Researcher: The target is a bacterial DNA-binding ATP-dependent protease La, possibly just one domain of it. The site is a group of strands and an adjoining loop.

The target sequence is MECSVVGYLADFKLRESSMNPERSERIEIPVLPLRDVVVYPHMVIPLFVGREKSIRCLEAAMDHDKKIMLVAQKEASTDEPGVNDLFTVGTVASILQMLKLPDGTVKVLVEGLQRARISALSDNGEHFSGESGVSRLAGD

The starting minibinder, 75 residues long, is DPDEDDADDADDAEAARRAQEMLSELEEAARQGKSKEEIRALAREQMLELMLATNSFKLMVAFYRGMVRILRELD

Modeller: It faces the site mainly with its second and third helices. Every structure and binding outcome here is a computed prediction, not a measurement.

Researcher: Would you expect binder mutations Asp3 to Gln, Arg40 to Tyr and Met51 to Phe to help engagement?

Modeller: Yes, they should help greatly, and this candidate becomes the incumbent. Arg40 lay against target His42. Tyrosine keeps that contact, reaches Met43, and hydrogen-bonds to Glu111 and the His42 backbone. Phe51 keeps methionine's partners, including target Leu99 and Leu109, while Gln3 makes no lasting contact. The new bonds may explain the gain, but the mutations aren't separated.

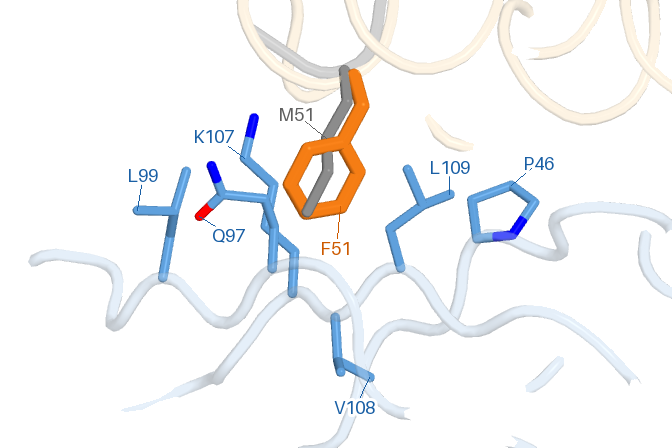
Met51 to Phe near target Leu99 and Leu109, overlaid, with the old side chain gray, the new orange and the target blue. Only one of the repeated predictions is pictured each time, with dashes for its possible hydrogen bonds; the discussion ignores those that don't recur across predictions.

Researcher: With Phe51 to Leu, Leu71 to Gln and Arg72 to Pro, would it lose grip?

Modeller: Yes, its predicted grip loosens sharply, and no reliable placement emerges. Leu71 touched target Met43 and Arg72 touched target Tyr40. Glutamine is more polar, proline disrupts helices, and leucine is smaller than Phe51, so any could contribute.

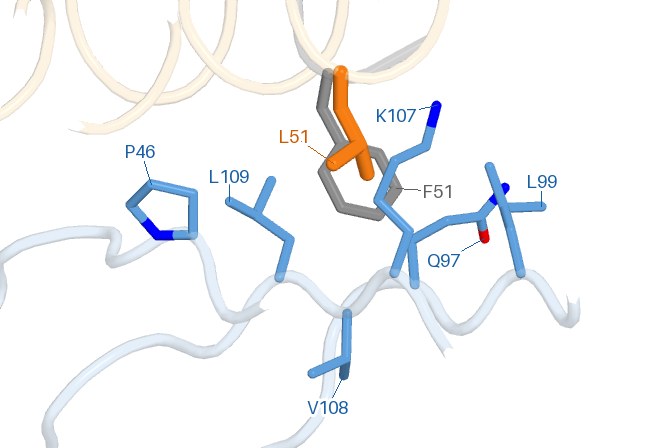
Phe51 to Leu near target Gln97, Leu99 and Leu109.

Researcher: What do Arg44 to Gln, Phe57 to Tyr and Tyr64 to His do to affinity?

Modeller: They lower predicted affinity substantially. Neutral Gln44 loses arginine's salt bridge to target Glu111. His64 touches Ile45 but lacks tyrosine's hydrogen bonds to the backbone of target Val38 and Tyr40. Tyr57 still meets Phe48, so I suspect the other two.

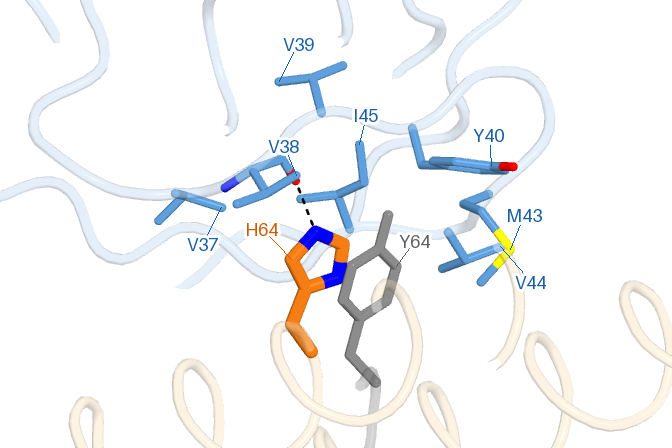
Tyr64 to His near target Val38, Tyr40 and Ile45.

Researcher: Should Asp75 to Ile help engagement?

Modeller: No, it should hinder it. The binder's terminal aspartate only grazed target Tyr40, and isoleucine finds no stable partner. Hydrogen bonds from binder Tyr40 and Tyr64 drop out, though the local contacts don't explain why.

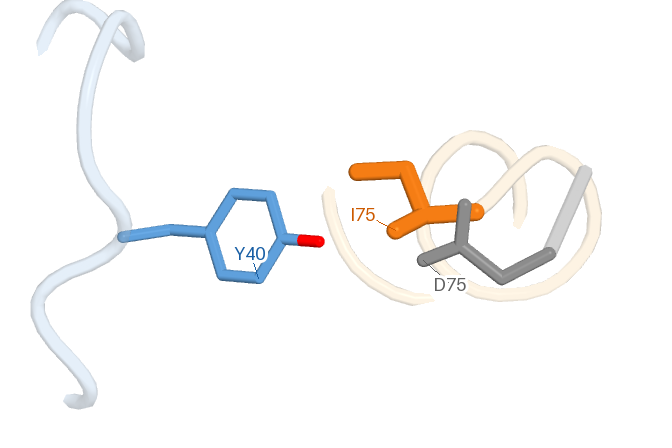
Asp75 to Ile, overlaid, beside target Tyr40.

Researcher: Would Glu4 to Asp loosen its grip?

Modeller: No, the predicted grip stays about the same, and the incumbent stands. Both side chains are acidic, and neither holds any contact with the target from this loop.

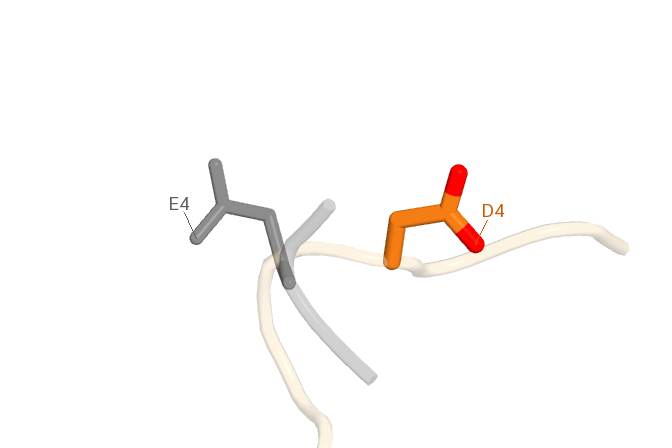
Glu4 to Asp, with no target residue near enough to draw.

Researcher: What does Met67 to Phe do to affinity?

Modeller: It lowers predicted affinity markedly. Met67, on the third helix, nestled against target Met43, which phenylalanine hardly reaches. Binder Tyr40 and Tyr64 also each lose a hydrogen bond. A rigid ring probably fits poorly where a flexible chain could adapt.

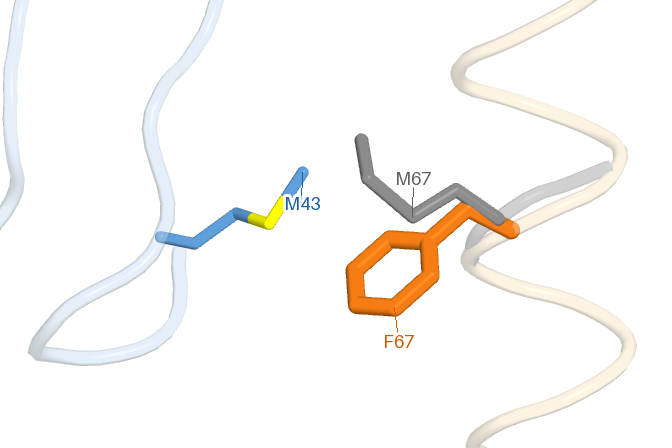
Met67 to Phe, overlaid, beside target Met43.

Researcher: Would you expect Phe57 to Tyr, Tyr64 to Ser and Arg72 to Val to help?

Modeller: No, they should hinder engagement. Tyr57 keeps target Phe48, but little Ser64 loses tyrosine's backbone bonds and only brushes Pro46, while Val72 lets go of target Tyr40. The binder shifts, perhaps because the shorter side chains no longer brace its third helix.

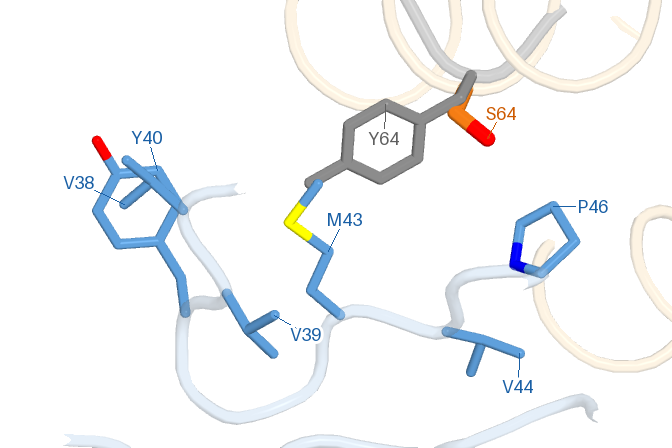
Tyr64 to Ser near target Val38, Tyr40 and Pro46.

Researcher: With Phe51 to Asn and Arg65 to Tyr, would it lose grip?

Modeller: No, its grip is predicted to tighten, making this the incumbent. Asn51 gives up target Leu99 and Val108 but hydrogen-bonds to Gln97. Arg65 had no settled partner, whereas tyrosine rests against target Val38 and bonds to its backbone. Either mutation could be responsible.

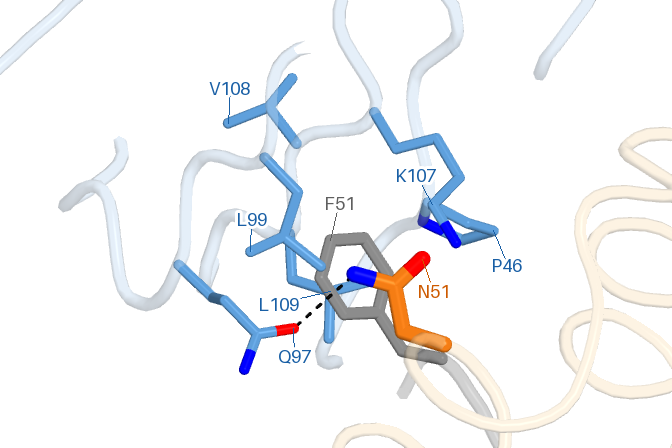
Phe51 to Asn near target Gln97, Leu99 and Lys107.

Researcher: What do Asn51 to Phe, Asn55 to Asp and Leu71 to Phe do to affinity?

Modeller: They lower it in the prediction. Phe51 regains target Leu99 and Val108, Asp55 turns a hydrogen bond with Lys107 into a salt bridge, and Phe71 still meets Met43. These contacts don't explain the decline, though a new charge can cost more to strip of water than its pairing repays.

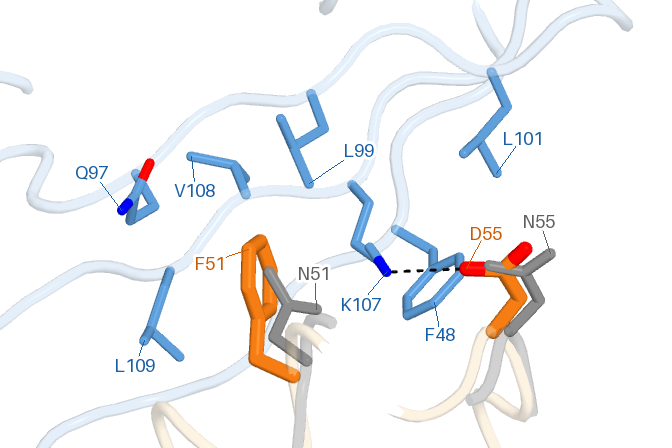
Asn51 to Phe and Asn55 to Asp near target Leu99, Leu101 and Lys107.

Researcher: Should Met60 to Gln, Tyr64 to Asp and Arg72 to Tyr help engagement?

Modeller: No, they should hinder it severely, leaving the binder's position uncertain. Met60 covered target Pro46, Tyr64 lay across Val37, Val44, Ile45 and Pro46, and Arg72 touched target Tyr40. Polar and charged groups plausibly suit that greasy patch badly, but I can't single out one mutation.

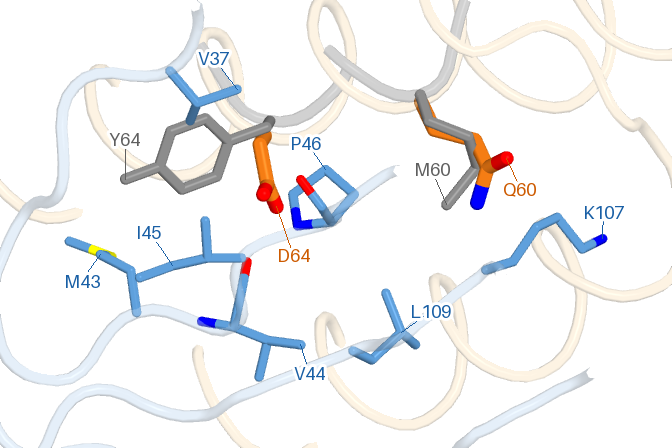
Tyr64 to Asp and Met60 to Gln, overlaid on the earlier pose, near target Val37, Ile45 and Pro46.

Researcher: Would Val61 to Met loosen its grip?

Modeller: Yes, its modelled grip loosens. Valine just skimmed target Val37 and Pro46, while methionine presses against Val37. Fuller contact doesn't account for a loss, though the longer chain might crowd neighbouring Tyr64 and Tyr65 on the binder.

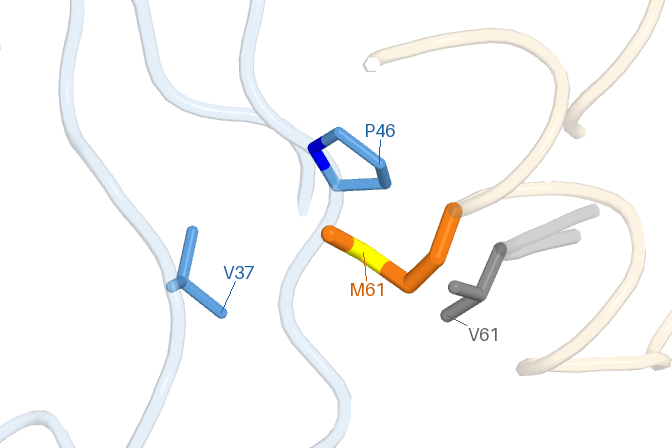
Val61 to Met beside target Val37 and Pro46.

Researcher: What does Asn51 to Phe alone do to affinity?

Modeller: It raises predicted affinity, giving a new incumbent. The hydrogen bond to target Gln97 goes, but the ring spreads over Gln97, Leu99, Lys107, Val108 and Leu109, and the backbone bond to Lys107 survives. Nonpolar coverage seems worth more here. That also points to Tyr65 as the source of the earlier gain with Asn51.

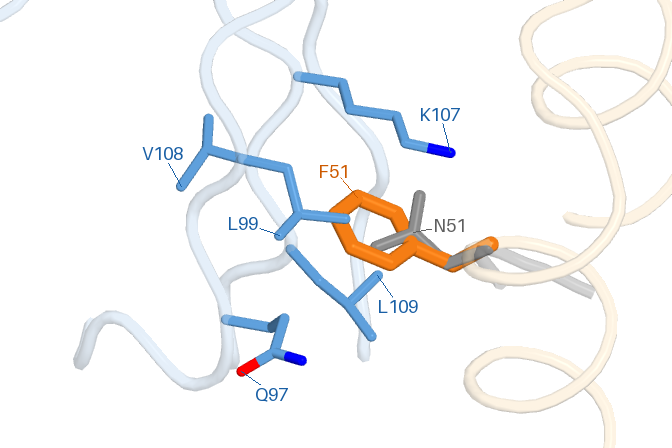
Asn51 to Phe, overlaid, near target Gln97, Leu99 and Leu109.

Researcher: Would you expect binder Tyr40 to Leu, Leu48 to Met and Phe57 to Tyr to help?

Modeller: No, they should hinder engagement badly. Leu40 has no hydroxyl, loses the bonds to target Glu111 and the Val44 backbone, and scarcely meets Met43. Met48 keeps Leu109, while Tyr57 keeps Phe48 but leaves Asp36 and Val37. Position 40 is the likeliest cause, though it isn't isolated.

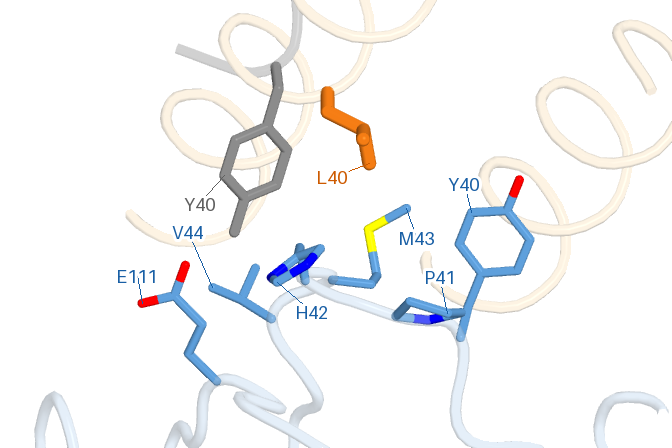
Binder Tyr40 to Leu near target Met43, Val44 and Glu111.

Researcher: With Tyr64 to His and Asp75 to Gln, would it lose grip?

Modeller: Yes, the predicted grip loosens greatly. Position 75 is out of contact before and after. Of tyrosine's partners, His64 retains only target Ile45, probably being too short to reach the loop backbone. The binder moves, and its Tyr40 loses its hydrogen bonds too.

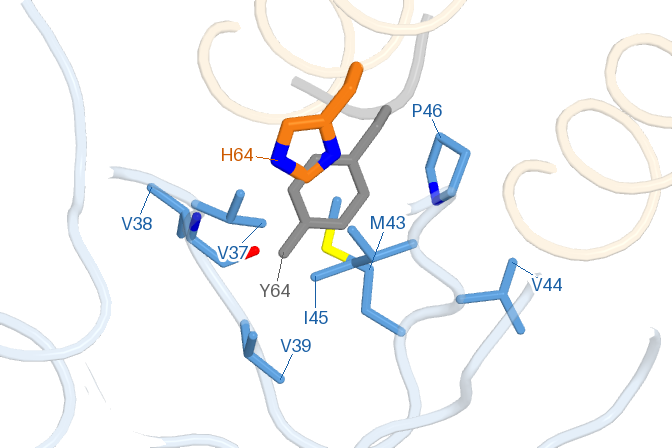
Tyr64 to His near target Val37, Val38 and Ile45.

Researcher: What does Tyr64 to Asn do to affinity?

Modeller: It lowers predicted affinity steeply. Asparagine makes only glancing contact with target Val44 and Ile45 and loses the backbone bonds, and binder Tyr40 again comes unfastened. This single mutation suggests that hydrogen-bonding ability is insufficient without tyrosine's reach and broad ring.

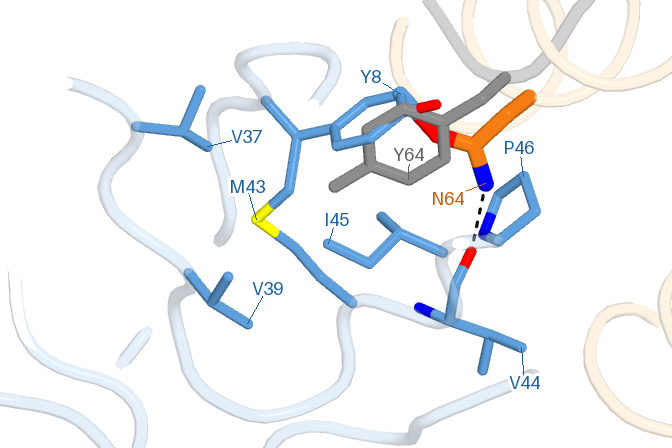
Tyr64 to Asn near target Val37, Val44 and Ile45.

Researcher: Should Phe57 to Tyr and Leu71 to Phe help engagement?

Modeller: No, predicted engagement is essentially unaffected, so the incumbent stays. Tyr57 trades target Asp36 and Val37 for Leu47 while keeping Phe48, and Phe71 meets Met43 as leucine did. Both seem tolerated, which shifts suspicion to their companions in earlier candidates, including Asp55.

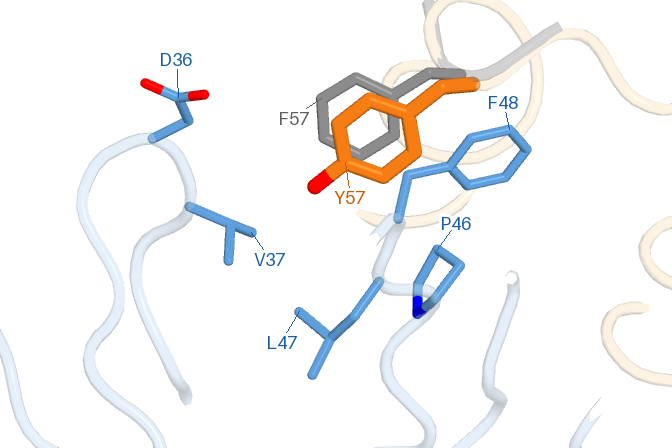
Phe57 to Tyr near target Val37, Leu47 and Phe48.

Researcher: Which design comes out best overall?

Modeller: The one carrying Asp3 to Gln, Arg40 to Tyr, Met51 to Phe and Arg65 to Tyr. It is predicted to bind far better than the start, with a confidently modelled interface.

Its sequence is DPQEDDADDADDAEAARRAQEMLSELEEAARQGKSKEEIYALAREQMLELFLATNSFKLMVAFYYGMVRILRELD

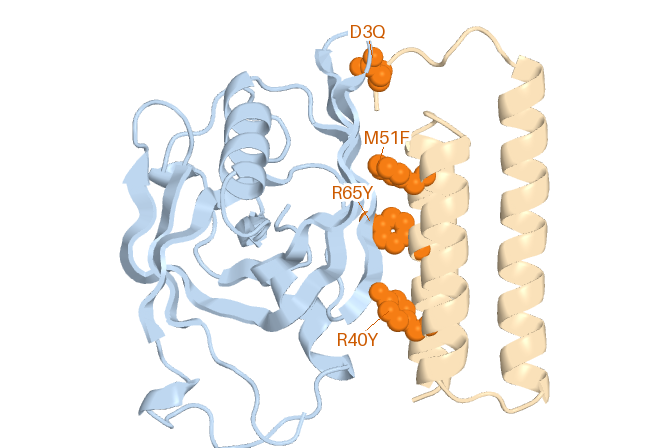
The final complex, target pale blue and binder pale orange, with side chains that differ from the start as orange spheres.

Researcher: So what does this target want from a binder?

Modeller: The predictions favor tyrosines that combine nonpolar contact with hydrogen bonding. Binder Tyr64 has the clearest support, covering target Val37 and Val44 through Pro46 while bonding to the loop backbone. Tyr65 adds a hold on target Val38. Binder Tyr40 and Arg44 engage Glu111, though they were only changed alongside other residues.

Around those, the predictions favor phenylalanine at binder position 51 over target Leu99 and Leu109, flexible methionine at 67 against Met43, and an aromatic ring at 57 against Phe48. Binder Met47, Leu48, Met60, Val68 and Leu71 supply the remaining nonpolar surface.

They disfavor shorter replacements at 64, phenylalanine at 67, methionine at 61, isoleucine at 75 and, less certainly, aspartate at 55. An extra contact or salt bridge is no guarantee of tighter predicted binding.